Interviewer: The target is phospholysine phosphohistidine inorganic pyrophosphate phosphatase from Gammaproteobacteria: MIKGLLLDIGGVLTEDGAALPDAVSALSQIRASGLPLRLLTNTSRRNASQVLNELRALKFDVADDELITAPIAVKHYLQRRQLRPYIIATPALQQDFVDIDDTKPNAVVVFDAAEGFSYQTLDAAFQYLQDGAELVAVGDNKFYRSAGRLHLDAGPFIKALEYAAGTQAEVIGKPSNAFYQSVVNEMGLAPDQVMMVGDDVVSDVLGASAAGLQSCLCCTGKYQRGDELKAPNAIMIAEISQLLPVIAAG

The starting minibinder is: MLSPEEFRALMLAVMQPIFRAVFAAADKNGISDKELKKMFREANEYFLKILAIYYKLYQEEQKQ

Modelled complex:
Amino acid sequence: MIKGLLLDIGGVLTEDGAALPDAVSALSQIRASGLPLRLLTNTSRRNASQVLNELRALKFDVADDELITAPIAVKHYLQRRQLRPYIIATPALQQDFVDIDDTKPNAVVVFDAAEGFSYQTLDAAFQYLQDGAELVAVGDNKFYRSAGRLHLDAGPFIKALEYAAGTQAEVIGKPSNAFYQSVVNEMGLAPDQVMMVGDDVVSDVLGASAAGLQSCLCCTGKYQRGDELKAPNAIMIAEISQLLPVIAAG
Amino acid sequence: MLSPEEFRALMLAVMQPIFRAVFAAADKNGISDKELKKMFREANEYFLKILAIYYKLYQEEQKQ
């Protein structure tokens, strides 16, 4: 019996800065059903306020506490471990961390910093890693598509630091087991009572299944033919508007 | 008469393998991704309507 939902944002609710067809009404119907829900994203270019504002501008009805971003998870990780970070991020996201002690950094945190990936910022990070700082990241994607072209994501820069410093990044966010467990525990549910719905078979579907969640492959966004073979036990839906009747008695 | 939950479980157990088989056949026959997603959306809508019809019939039978 499904008692709660985790929904990916990109490729499930939105694509290319616009709401997917029927996605706004689908989210409203899920909310009206009374099922607890969380919206998930691994984006770390924008802060939580920016993501909420974008969703609300597209007419999605989202509560502040329903959004879980990878930077939110990283902030909790830093606080739990009492780590002092050197952060590579956009200026907007940097503001979310001004309350964290950053003296004598013992962690390097790499978000999707875009223009903040400079020789100067990467070399400073390298110095801290040489001094024994741990490396923390939210994802290691190679590239992303925008305006018809492929562009570098954060992964290449994380790999450059890993290679130079001889270390491996701790990845916080999807598909990490700790991330899914933390979200499910916060909802007050058991893993097998929560369904993760996503378009990325590795990050969303397989990651959630490995954490003991139920999973649904939504065949929009990043979905490509053959992905369903990688997750034979996932429920398949064509789009988010078809989810609620599949998981709830009428 | 199956409960709505039992019927939903039966329908999912039947339709999910069928959808996966349709995707495999479409790949071999050169159906475009756009056409396949459209076919999948339409087929899934029919299965969801069947679930809704069954729930209504079940409720009517319980009201006898």

Where does it sit?

Designer: Its two helices lie against the target's C-terminal region, from the loop carrying Y223 and R225, across the I235 to I237 strand, to the helix bearing Q242, P245 and V246. All structures and outcomes here are computed, not measured. Each variant is compared with the template, the best design so far.

Interviewer: What happens with F to A at position 23, D to E at 27 and D to N at 33 in the binder?

Designer: Together they are predicted to boost binding, and become the template. A23 keeps contact with target E228 but gives up Y223 and M236. The longer E27 retains the salt bridge to target R225 and adds packing, while N33 trades its salt bridge for hydrogen bonds to R225. No single substitution can be credited.

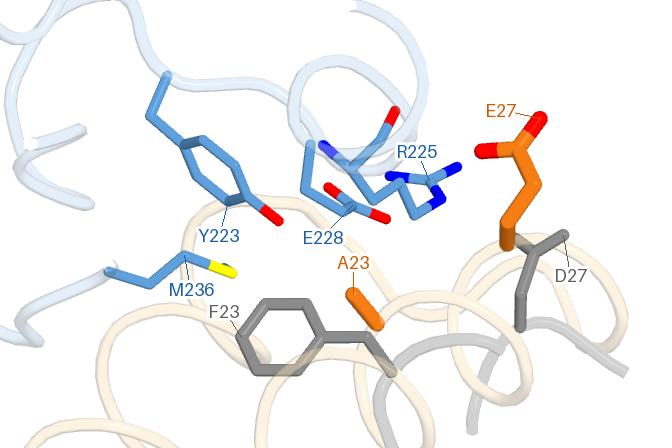
Positions 23 (F to A) and 27 (D to E), old side chains gray and new orange, with target Y223, R225, E228 and M236 blue. Dashes in these pictures mark polar contacts in a single prediction; only those that persist from model to model count as bonds in the text.

Interviewer: And L to M at position 12, with L to D at 36?

Designer: The pair is computed to be strongly unfavorable, with no reliable pose. L12 packs against target V246, and L36 against Y223 and R225. Putting a charge in that second, nonpolar contact may be costly.

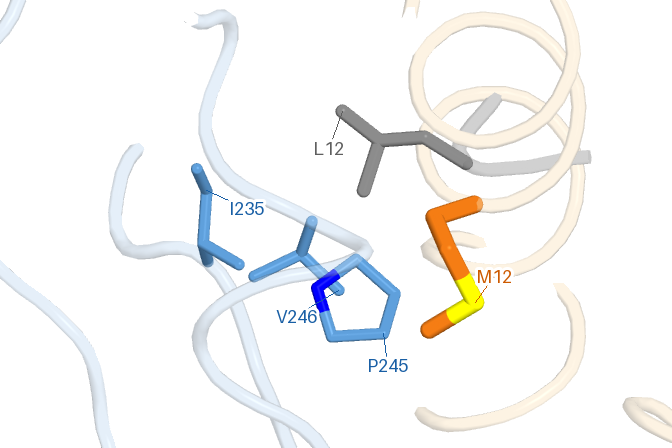
L to M at position 12, near target I235, P245 and V246.

Interviewer: What about L to W at position 12, with L to I at 48?

Designer: This is predicted to diminish binding sharply, leaving the placement uncertain. The leucines rest on target V246 and P245, where a bulky ring or different branching may fit poorly.

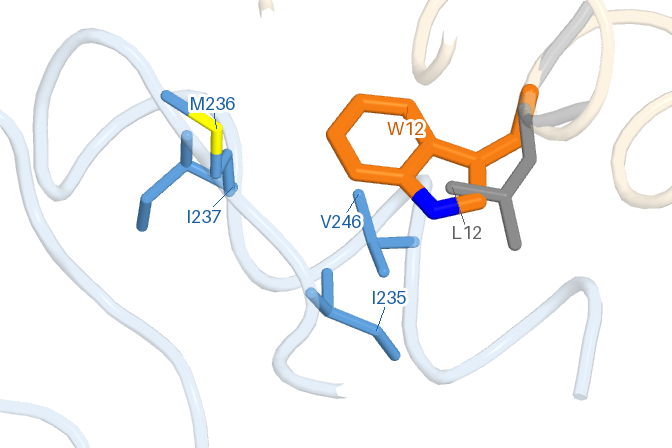
L to W at position 12, beside target I235, M236, I237 and V246.

Interviewer: Take E to L at position 27, N to A at 33 and R to K at 41.

Designer: The variant is computed to be very unfavorable, and no dependable complex emerges. Leucine and alanine cannot supply the template's polar side-chain bonds to target R225. Lysine keeps the charge that pairs R41 with target E239, but has less reach.

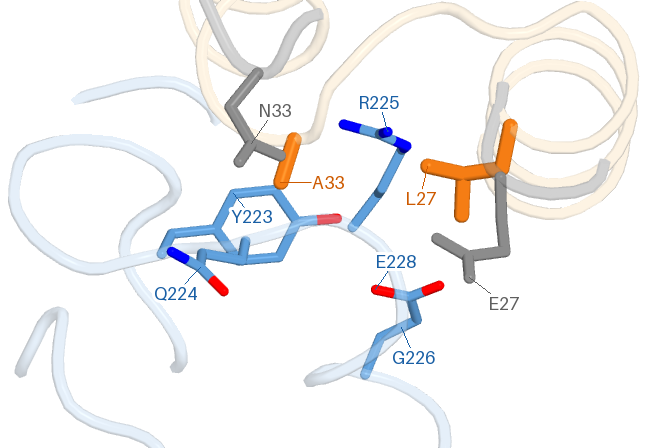
E to L at position 27 and N to A at 33, overlaid on the template's pose near target Q224 and R225.

Interviewer: How does A to R at position 26 fare?

Designer: It is predicted to diminish binding greatly, with no trustworthy pose. A26 only grazes target R225, so arginine may bring crowding and charge repulsion.

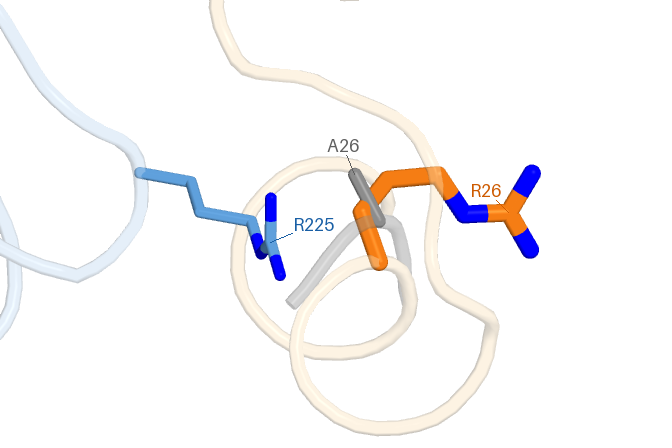
A to R at position 26, beside target R225.

Interviewer: And E to D at position 5, with A to Y at 25?

Designer: These are computed to be favorable and enter the template. D5 packs against target A249, which E5 only brushes, while position 25 has no lasting target contact either way. That small difference hardly explains the gain.

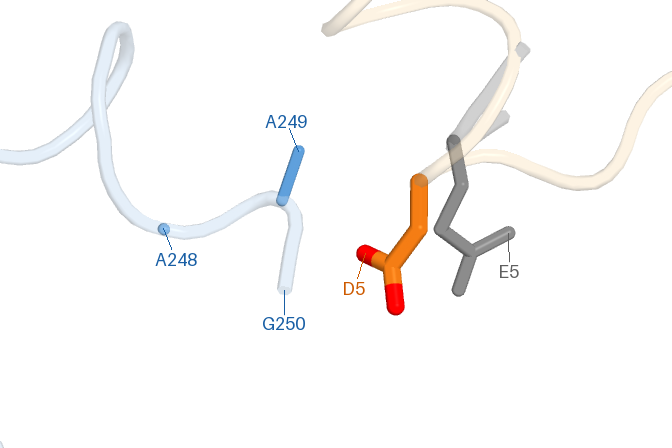
E to D at position 5, near target A248, A249 and G250.

Interviewer: What of R to V at position 8, with M to I at 15?

Designer: The combination is predicted to diminish binding. R8 packs on target P245 and hydrogen-bonds to its backbone, whereas V8 touches A249 instead. Position 15 stays out of steady contact, and either substitution could be responsible.

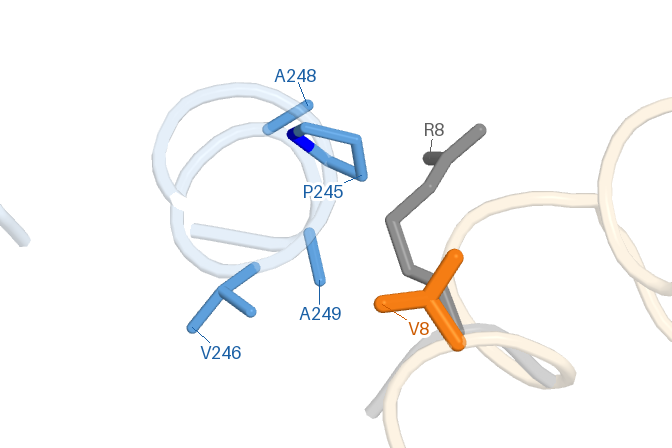
R to V at position 8, near target P245, V246 and A249.

Interviewer: And M to E at position 15 alone?

Designer: That is computed to be unfavorable. Neither side chain consistently touches the target, so the contacts give no explanation.

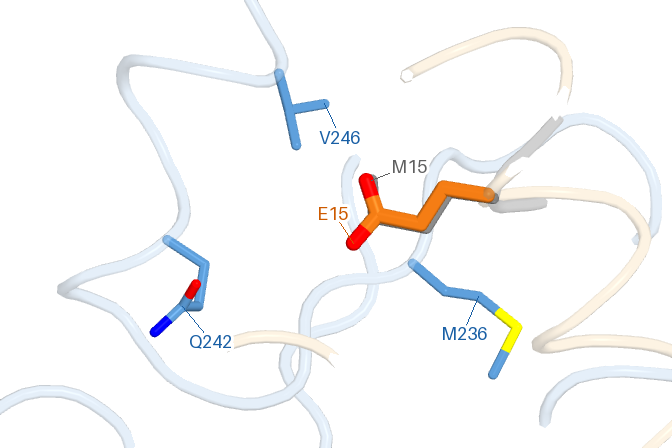
M to E at position 15, with target M236, Q242 and V246.

Interviewer: What does Q to Y at position 16 do?

Designer: It is predicted to diminish binding severely, and the pose becomes unreliable. Q16 packs on target I235 and hydrogen-bonds to the M236 backbone. A rigid ring probably cannot reproduce the amide's fit against this strand.

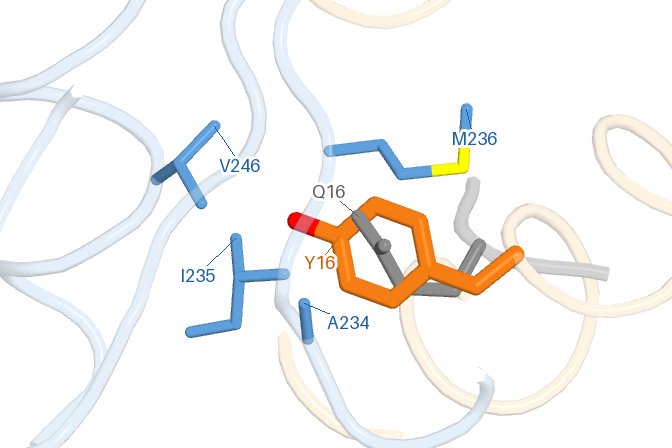
Q to Y at position 16, beside target A234, I235 and M236.

Interviewer: Consider R to A at position 8, with I to D at 53.

Designer: This variant is predicted to boost binding and becomes the template. A8 loses the hydrogen bond but, unlike valine, stays against target P245. Binder D5 and A9 gain contacts with target A248 and A249, so a small side chain may let the helix settle. Position 53 makes no steady target contact, though it could contribute.

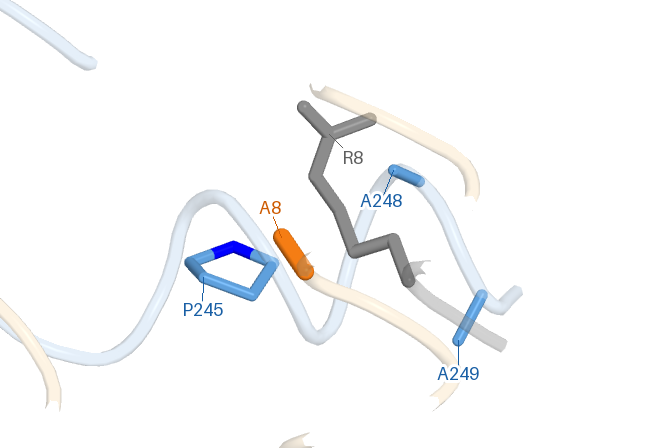
R to A at position 8, near target P245, A248 and A249.

Interviewer: How about A to P at position 24, with E to I at 27?

Designer: They are computed to be highly unfavorable, with no convincing pose. Isoleucine cannot form E27's salt bridge to target R225, and proline may distort the helix where A24 skims target E228.

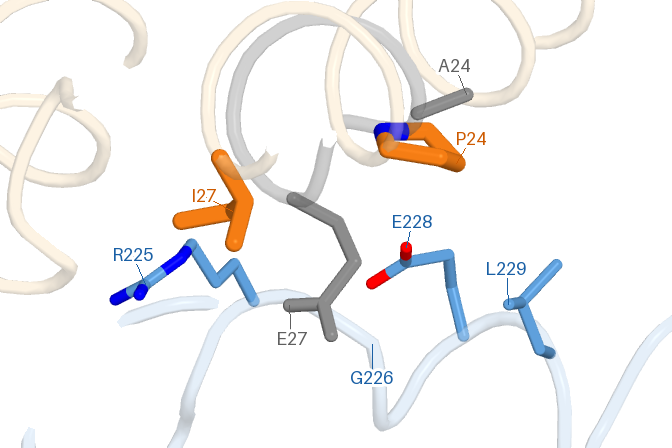
A to P at position 24 and E to I at 27, overlaid on the template's pose near target R225 and E228.

Interviewer: And F to L at position 40?

Designer: The substitution is predicted to diminish binding. F40 spans target C219, Y223 and A238, while leucine reaches only C219. The broad ring seems to fill this hydrophobic patch better.

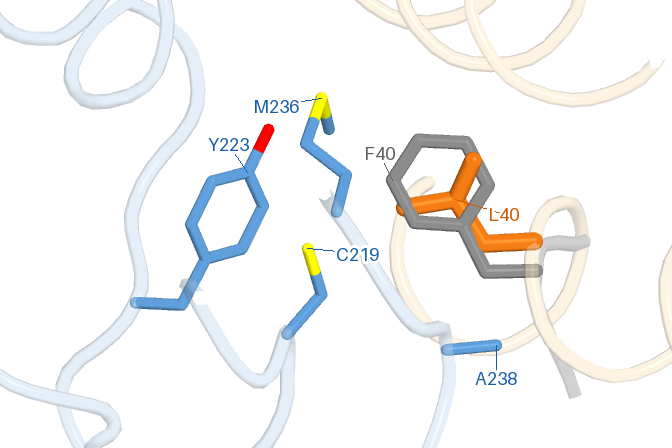
F to L at position 40, among target C219, Y223, M236 and A238.

Interviewer: What about D to K at position 5?

Designer: It is computed to be favorable and joins the template. D5 touches target A248, whereas K5 lies against V246 and A249, plausibly using its long hydrocarbon stem. Binder L12, Q16 and F19 also gain packing along the target strand, although N44 loses a hydrogen bond to target Q242.

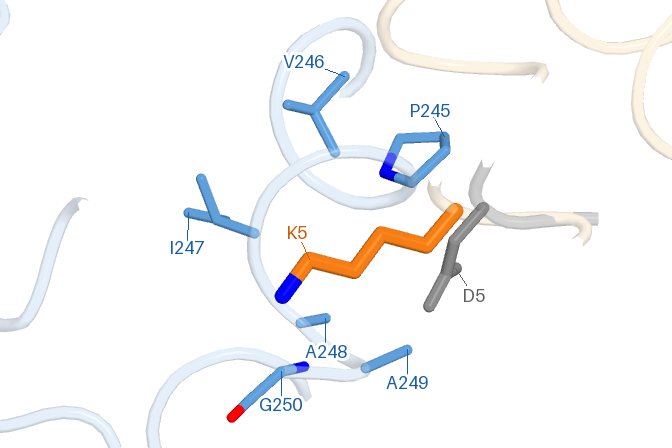
D to K at position 5, beside target V246, A248 and A249.

Interviewer: Take L to I at position 12, R to I at 20 and N to K at 33.

Designer: Together they are predicted to diminish binding drastically, leaving no credible pose. Isoleucine cannot replace R20's hydrogen bonds to the target backbone at E228, A231, P232 and A234. Altered packing at 12, or a lysine near target R225, could also hurt.

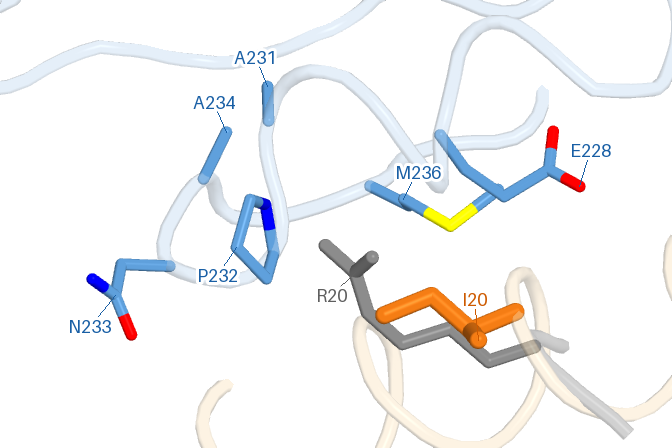
R to I at position 20, overlaid on the template's pose near target E228, A231, P232 and A234.

Interviewer: And Q to F at position 16, N to L at 44 and F to Y at 47?

Designer: This set is computed to be strongly unfavorable, with the placement unresolved. It removes the amides that hydrogen-bond to target M236 from position 16, and to E239 and S241 from 44. It also adds a hydroxyl to the ring resting on target Q242.

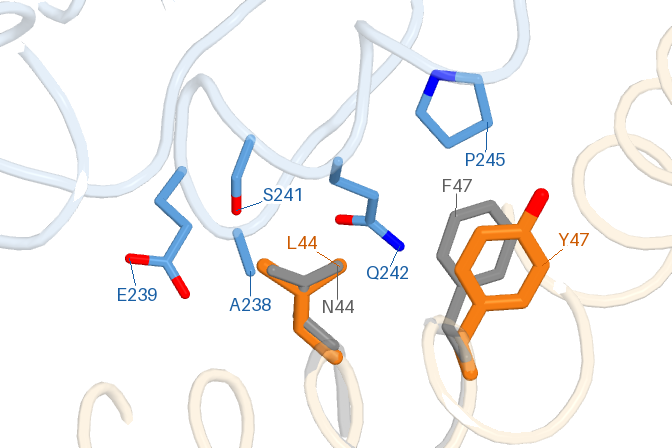
N to L at position 44 and F to Y at 47, overlaid on the template's pose near target E239, S241 and Q242.

Interviewer: What about A to R at position 24, with I to V at 31?

Designer: Predicted binding is essentially unchanged, so the template stays. Position 24 has no persistent target contact. Position 31 bonds to target R225 through its own backbone, which valine preserves.

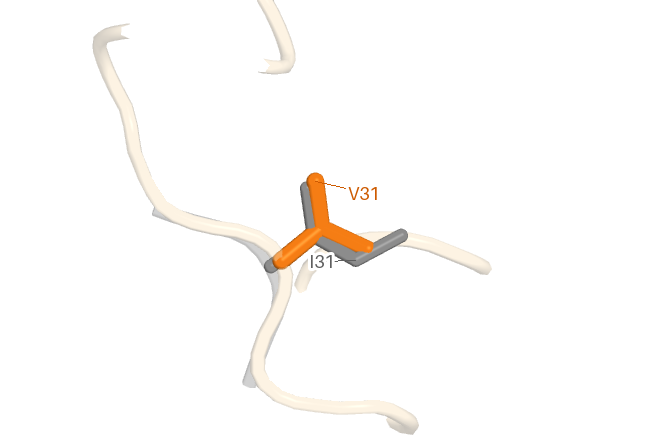
I to V at position 31, with no target residue near enough to draw.

Interviewer: And R to L at position 20, with N to S at 44?

Designer: The pair is predicted to diminish binding greatly. L20 still touches target E228 but loses all of arginine's hydrogen bonds, a likely cause. S44 also bonds to target Q242 instead of E239 and S241, so the effects cannot be separated.

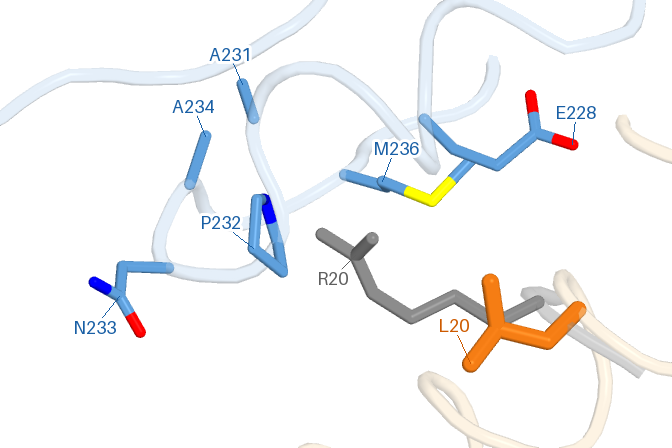
R to L at position 20, near target E228, A231, P232 and A234.

Interviewer: Which design comes out best?

Designer: The template carrying K5, A8, A23, Y25, E27, N33 and D53. It has a confident modelled interface and is predicted to bind far better than the start.

Its sequence is: MLSPKEFAALMLAVMQPIFRAVAAYAEKNGISNKELKKMFREANEYFLKILADYYKLYQEEQKQ

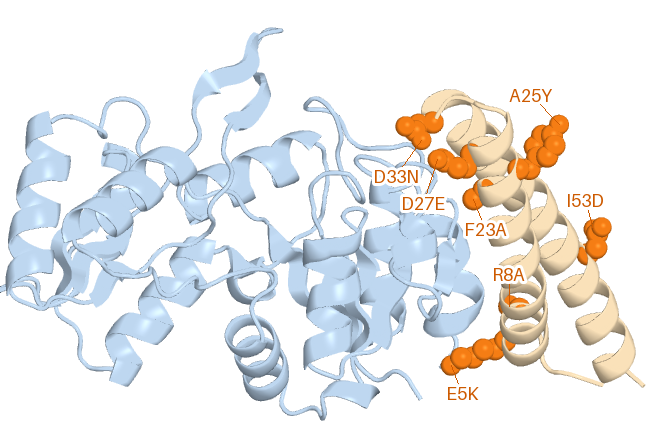
The final complex, target pale blue and binder pale orange, with side chains that differ from the start as orange spheres.

Interviewer: What does this target want from a binder?

Designer: The predictions favor hydrogen bonds to its exposed backbone, from glutamine at binder position 16 and arginine at 20. They favor glutamate at 27 and asparagine at 33 around target R225, with arginine at 41 and asparagine at 44 facing E239. Packing comes from phenylalanine at 40 and leucines at 12, 36 and 48, with lysine at 5 and alanine at 8 against the target's last helix. Several of these preferences rest on combined substitutions and are less certain.

The predictions argue against replacing those polar contacts with hydrophobic side chains, shrinking the ring at 40, putting glutamate at 15, or placing arginine at 26 beside target R225.